Mutating a nanobody against a Bacteroidales DUF4468 protein

The target was a DUF4468 domain-containing protein from Bacteroidales, possibly a single domain of it, and the binder was a 125-residue nanobody.

Target sequence: MKKRTINFMLLTITSLLCAVSSLSAQSRISSEYLKGAVPMEEGEIVFRKSFNAPGMSRDSLMSLTREWINGRENQEENRSCRVLIFDEEKGSIVAGCSEKLVFRSSMFLLDQSDINYNIHAICTPESVNMTIIRIRYKYDNERYTAEEIIADEVSLRKNQTEISRSSQKWRIKTIDFVKDLFNDYHIFLSDKK

Starting nanobody: QVQLVESGGGSVQAGGSLRLSCAASGNILSFAMVGWFRQGPGKEREGVASILTSDGKTYYTDSVKGRFTISQDNAKNTIYLQMNSLKPEDTAMYFCAGMSRDLSGRVTIDGFVYWGRGTQVTVSS

Predicted structure:
Amino acid sequence: MKKRTINFMLLTITSLLCAVSSLSAQSRISSEYLKGAVPMEEGEIVFRKSFNAPGMSRDSLMSLTREWINGRENQEENRSCRVLIFDEEKGSIVAGCSEKLVFRSSMFLLDQSDINYNIHAICTPESVNMTIIRIRYKYDNERYTAEEIIADEVSLRKNQTEISRSSQKWRIKTIDFVKDLFNDYHIFLSDKK
Amino acid sequence: QVQLVESGGGSVQAGGSLRLSCAASGNILSFAMVGWFRQGPGKEREGVASILTSDGKTYYTDSVKGRFTISQDNAKNTIYLQMNSLKPEDTAMYFCAGMSRDLSGRVTIDGFVYWGRGTQVTVSS
């Protein structure tokens, strides 16, 4: 009798805690893609991240970053990535990249866009500042800029608490794409120490 | 013009295994997705499994999950369907089909426009 009563109270408490936890996790995930997740500078979307590289000279970082960009070229993964400017005087590198942004796939469905973007890396002693800019899409034979689809003023609704249905896949998947891109570079640098 | 050629069909007892091959005459990576389809006697054609060629992600219809495995060998320019624990209801003509890599947008089953001629699989009780 006592064991059953205790188990019932434990089940009830556990169910309530799970419900609260689910709501909290859902809110946190949504805010990840809301106001501030798509920064703007002078009317252009600019994703920026700095990378610490202790013990590495500026010139080593320039060479490594070019190696990383060239290594992204991959026909099997539908990826093109090419150095456009290698400015040794300024410590700056510009690359032009094109690949597929997959929104969803299932057994006989593929929803994807072409995504084109530039990488601008500024190398200094022990540091790289990387920006992703000029984000463009090609989808259903139409071309779009990221500013037209995923900027806060275009894509956020209800006082910036929701993403509009039409922008949702674009905003979420572009933010995730850029985060993965930065993480790939971080891993690449870590492996070179 | 890329062609797809299936092979590996045949007759097998229930519980047996077969491996189907889908060889491409051109680069298999010219397809964004390659799928296996089947058509049993008097039945409509149905999807079985598919693979996204860029990253190897796989999908299966419910009736074959855990029994069939689709895989990709880029060096041999081939997509495989390993069929284990075969049942009489798996008896069908099996087709390989490809969806072009150049497509963008939301592409469904109608985007599979490159088809092989098929290979027969017969599973006896």

All structures and outcomes here were computed, and none was measured. Residues are numbered sequentially along each chain, without an antibody numbering scheme.

In the starting model, CDR3 ran alongside a target strand, with nanobody G105, V107 and I109 forming backbone hydrogen bonds to target Q112, L110 and F108, respectively. Nanobody F37, I109 and F112 gathered around target F108, while S50, Y59 and T61 lay against target M107. In CDR1, L29 rested on target E76.

Each variant was compared with the parent sequence, the best design up to that point. Mutations are always in the nanobody, and target residues are labelled as such.

1. L52F left computed binding about the same. In CDR2, leucine had only grazed target S105 and L110, whereas phenylalanine packed against both and reached target V102. The ring fitted, but the added contact brought no clear benefit, and the mutation was not kept.

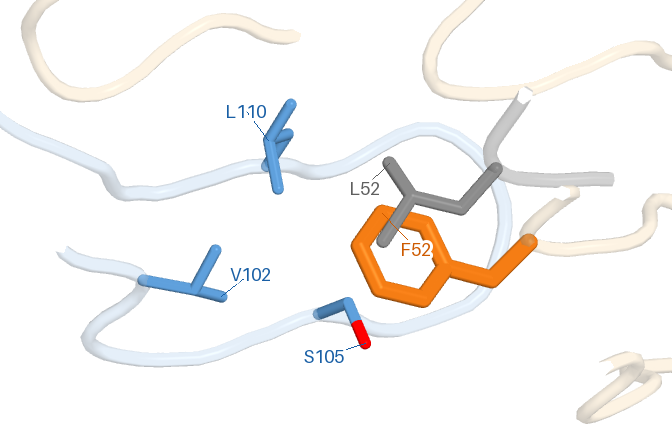
L52F near target V102, S105 and L110, with the old side chain gray, the new one orange and target residues blue. Each close-up shows one of several predicted models, with close polar atoms joined by dashes; only those that persist from model to model count as bonds in the text.

2. Y59R+T108K was predicted to bind about as well as the parent sequence, which stayed in place. Arginine reproduced the CDR2 tyrosine's hydrogen bonds to target S105 and its packing along target S105, S106 and M107, suggesting that another long hydrogen-bonding side chain could serve here. In CDR3, K108 settled against target L109.

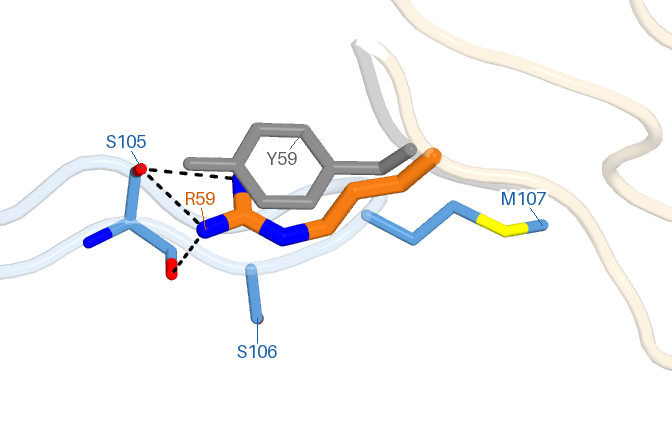
Y59R beside target S105, S106 and M107.

3. With Y59V+L103P, computed binding went down. Valine still touched target S106 and M107 but could not hydrogen-bond through its side chain, and the bonds to target S105 disappeared. Proline preserved the CDR3 backbone bond to target Q112. Position 59 was therefore the likelier cause, although the mutations were not tested separately.

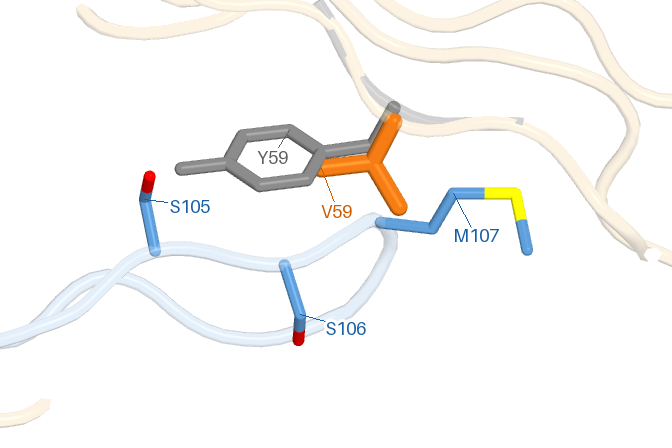
Y59V near target S105, S106 and M107, with the old binder superimposed on the new pose.

4. L29R+G105N made no appreciable difference to computed binding. R29 exchanged packing on target E76 for a salt bridge with target E77, and N105 kept the backbone pairing with target Q112 while touching target D140. Nanobody D102 also gained a salt bridge to target K100. Exposed charge pairs compete with water, which may explain the lack of benefit.

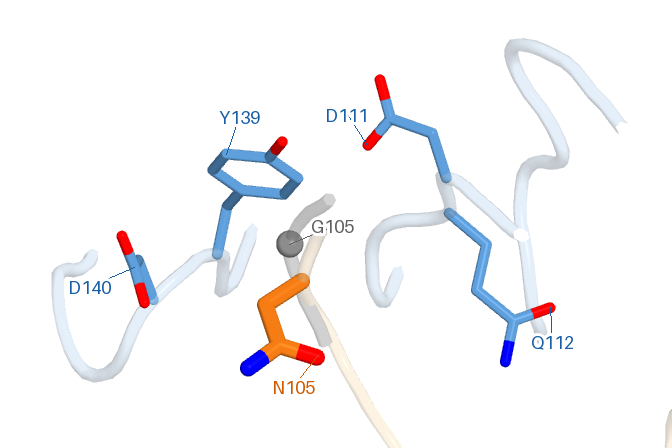
G105N among target D111, Q112, Y139 and D140.

5. S50F+G105V was predicted to bind far more weakly, and the model could not place it reliably. Serine had hydrogen-bonded to the backbone of target M107, and glycine had paired with target Q112. Both small residues lay close to the target, so crowding was plausible at either site.

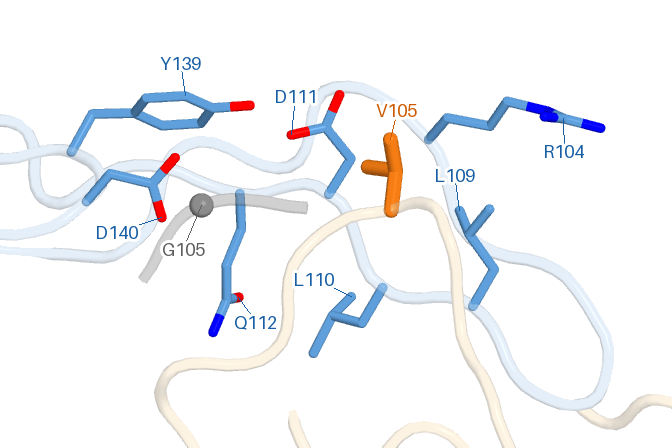
G105V near target D111, Q112, Y139 and D140, with the variant overlaid on the earlier design's pose.

6. F112D sent computed binding sharply down and left no trustworthy model of the complex. The CDR3 phenylalanine had packed against target F108. Aspartate probably failed because it removed an aromatic partner and brought a charge to a hydrophobic cluster.

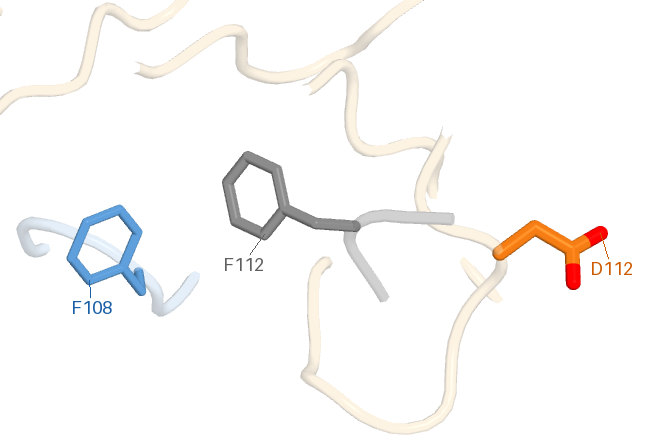
F112D beside target F108, with the variant overlaid on the earlier design's pose.

7. For S104G+G105Y, the prediction was much weaker binding. Position 104 lost its hydrogen bond to the backbone of target D140. Y105 leaned on target Y139 and D140, but both its own backbone pairing and that of nanobody L103 with target Q112 were gone. The ring may have pushed CDR3 off the strand, though the lost serine could also have mattered.

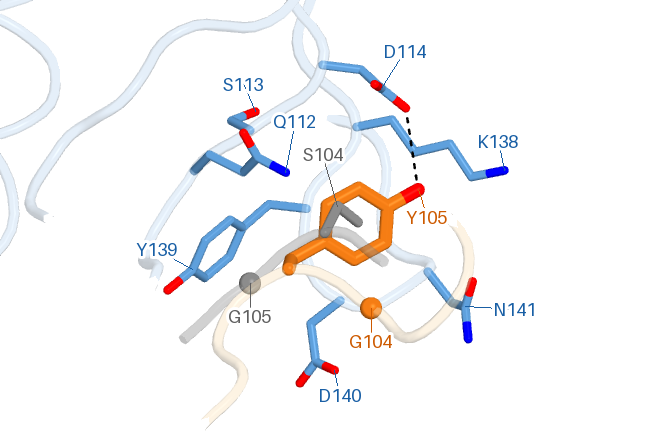
S104G and G105Y near target Q112, K138, Y139 and D140.

8. S50I was predicted to bind far more weakly, with no dependable placement on the target. Isoleucine lacks the hydroxyl with which serine could bond to the backbone of target M107, and it needs more room. This single mutation suggested that losing the serine could have been enough to explain variant 5.

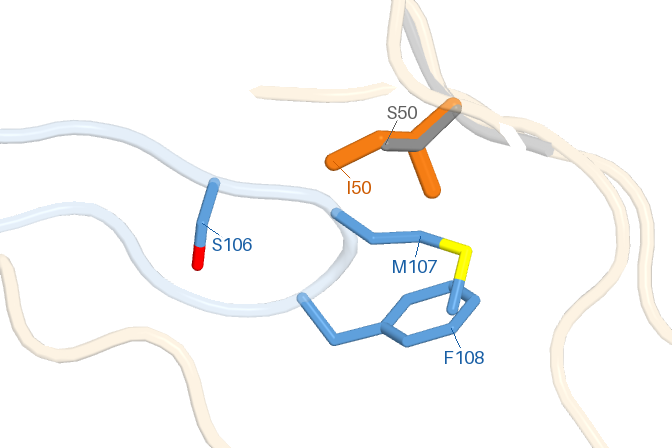
S50I near target S106, M107 and F108, with the variant overlaid on the earlier design's pose.

9. Computed binding fell steeply with A32L+R101H. In CDR1, L32 pressed on target L110, which alanine had only brushed, and in CDR3, H101 added a hydrogen bond to target N78. However, nanobody T61 and F112 lost contact with target M107 and F108. The local gains may have shifted the nanobody away from that hydrophobic pair, but neither mutation could be singled out.

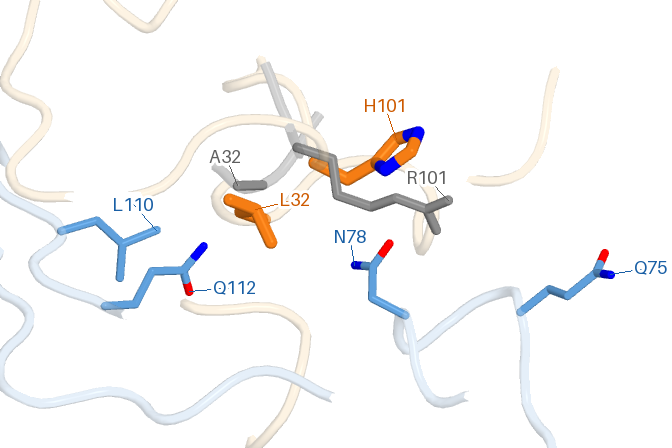
A32L and R101H with target Q75, N78, L110 and Q112.

10. L29Y+R101L left computed binding essentially unchanged and was not adopted. Tyrosine lay on target E76 as leucine had. L101 maintained the packing on target N78 and made a backbone hydrogen bond to target K100, so arginine's charge appeared dispensable.

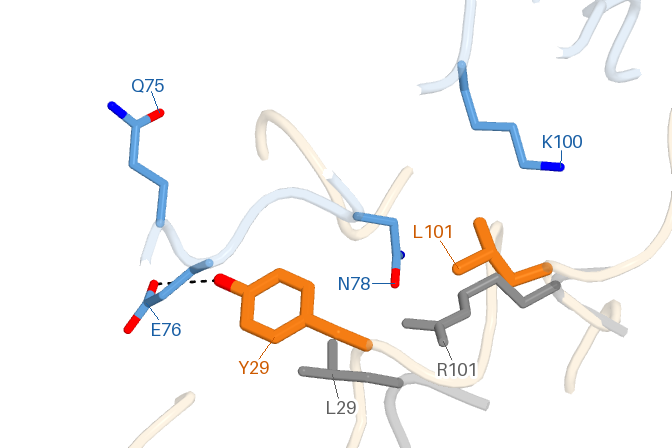
L29Y and R101L beside target Q75, E76, N78 and K100.

11. L29Y+V107L was predicted to bind more tightly and became the parent sequence. Y29 again rested on target E76, L107 retained the backbone pairing with target L110, and nanobody S104 gained contact with target S113. Variant 10 had carried L29Y without benefit, which hinted at V107L, perhaps through a subtle resettling of CDR3, but did not isolate it.

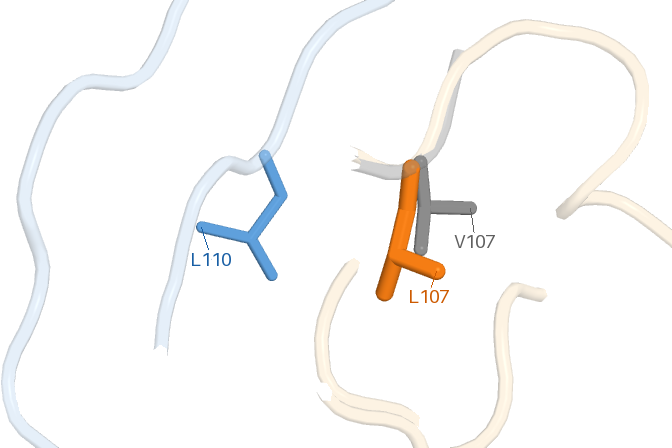
V107L next to target L110.

12. R101T+S104K drove computed binding far down. In the new parent sequence, R101 hydrogen-bonded to target Q75 and N78, and S104 to the backbone of target K138 and D140. These bonds all vanished, as did that between nanobody L103 and target Q112. K104 formed a salt bridge with target D114 but also approached the like-charged target K100, apparently a poor exchange.

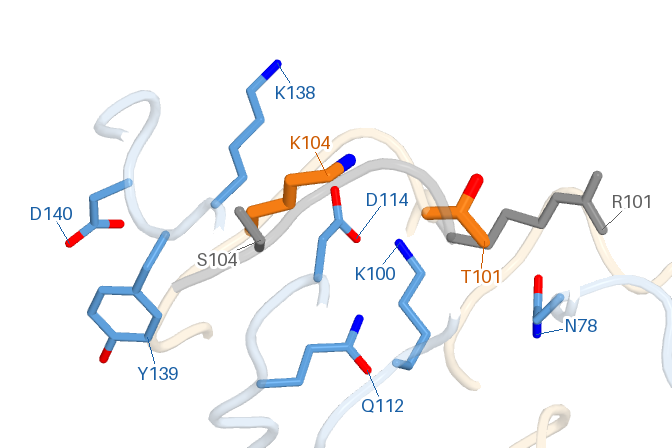
R101T and S104K among target N78, K100, D114, K138 and D140.

13. With S104T, computed binding went up, and the mutation was carried forward. Threonine kept the packing on target S113 and the hydrogen bond to the backbone of target D140, though not the one to target K138. Its extra methyl group may have improved the fit or steadied the loop while preserving the hydroxyl.

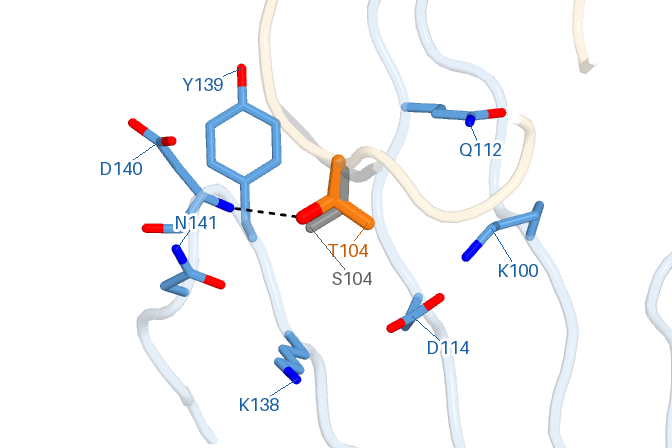
S104T near target Q112, D114, K138, Y139 and D140.

14. L103N+L107Q was predicted to bind much like the parent sequence and was set aside. The backbone bonds to target Q112 and L110 survived the change to polar side chains. Both positions seemed to work mainly through the backbone, so hydrophobicity alone was an unlikely explanation for the gain in variant 11.

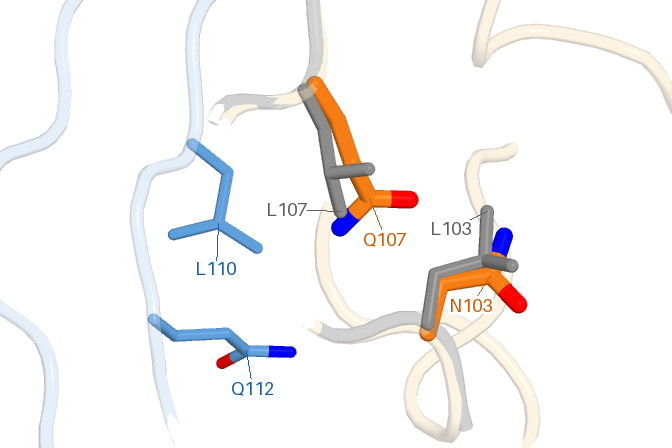
L103N and L107Q beside target L110 and Q112.

15. Y29L+S54G barely moved computed binding. L29 no longer rested on target E76, and G54 in CDR2 gave up a faint contact with target E77. This acidic edge seemed to contribute little, and the parent sequence kept Y29 and S54.

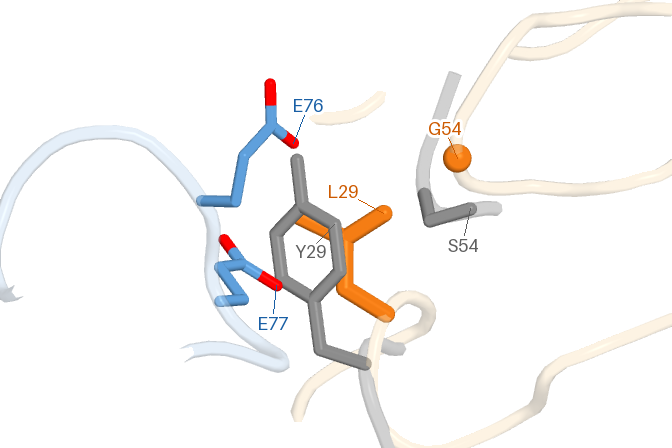
Y29L and S54G near target E76 and E77.

16. G105F was predicted to bind much more weakly. Like tyrosine in variant 7, phenylalanine packed on target Y139 and D140 while the backbone pairing with target Q112 was lost. Nanobody T104 also came away from target S113. Since asparagine had been tolerated, the trouble was probably the bulk of the ring.

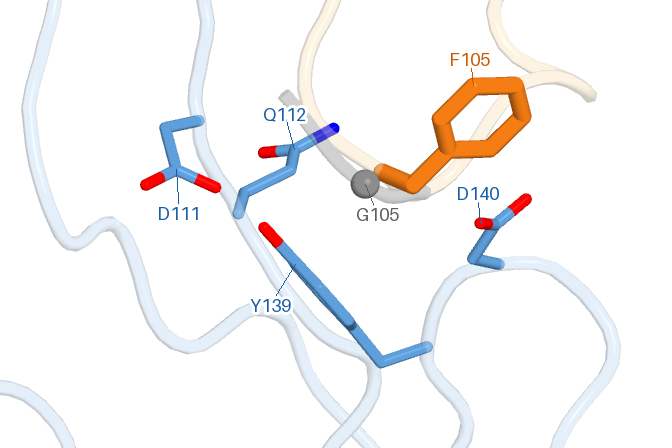
G105F among target D111, Q112, Y139 and D140.

17. Y59L+L103F lowered computed binding. Leucine, like valine earlier, touched target S106 and M107 but offered no hydrogen bonds to target S105. F103 kept its backbone bond to target Q112, although nanobody I109 lost its pairing with target F108. Position 103 had accepted asparagine, and position 59 arginine, so the missing polar tip at 59 was the leading suspect.

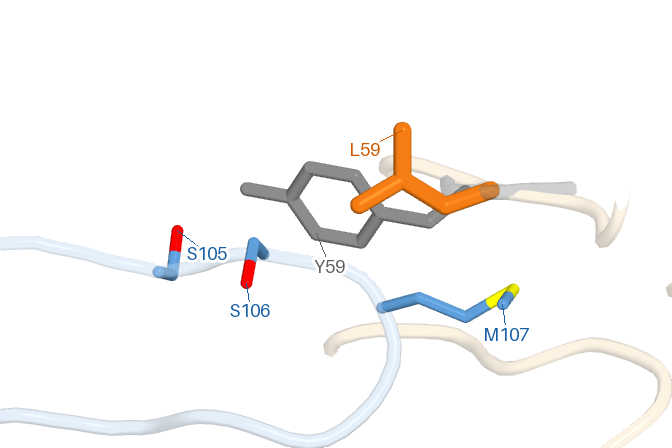
Y59L beside target S105, S106 and M107.

18. G56R+G111S was predicted to bind more tightly and became the parent sequence. Neither position, in CDR2 and CDR3 respectively, made lasting contact with the target before or after, although nanobody L107 now packed on target L110. Replacing glycines can stiffen loops, but the contacts did not establish the cause or which mutation mattered.

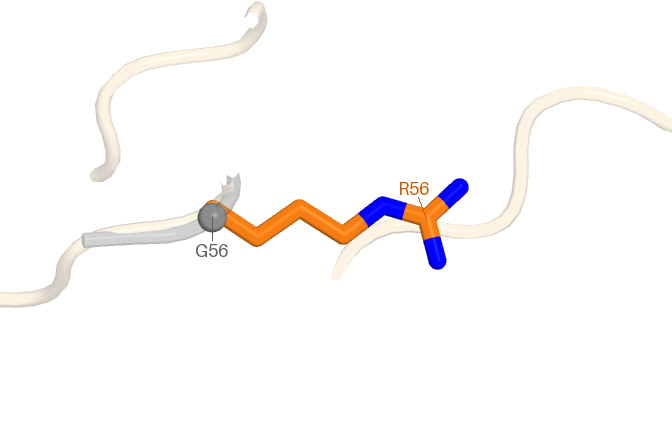
G56R, with no target residue close enough to be drawn.

That variant was the best overall. Carrying L29Y, G56R, S104T, V107L and G111S, it was predicted to bind far more tightly than the starting nanobody, with a confidently modelled interface.

Final nanobody: QVQLVESGGGSVQAGGSLRLSCAASGNIYSFAMVGWFRQGPGKEREGVASILTSDRKTYYTDSVKGRFTISQDNAKNTIYLQMNSLKPEDTAMYFCAGMSRDLTGRLTIDSFVYWGRGTQVTVSS

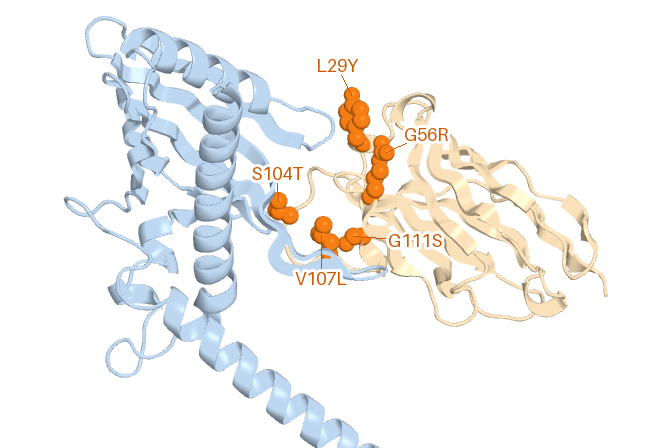
The final complex, with the target pale blue, the nanobody pale orange and side chains that differ from the start as orange spheres.

For this target, the predictions favored a CDR3 whose backbone at positions 103, 105, 107 and 109 bonded along target Q112, L110 and F108. Side chains at 103 and 107 had some freedom, with leucine at both in the best design. Position 105 suited glycine or asparagine, and 104 a small hydroxyl-bearing residue, preferably threonine, directed at the backbone of target D140.

The predictions also favored hydrophobic cover for target F108 from nanobody F37, I109 and F112, of which only F112 was tested. Around target S105 to M107, they favored a small polar serine at 50 and a long hydrogen-bonding tyrosine or arginine at 59. The changes to avoid were bulky hydrophobic residues at 50, aromatic rings at 105, aspartate at 112 and, probably, purely aliphatic residues at 59. New salt bridges and extra packing did not reliably raise computed binding, and they never made up for disturbing the backbone pairing or the contacts around target M107 and F108.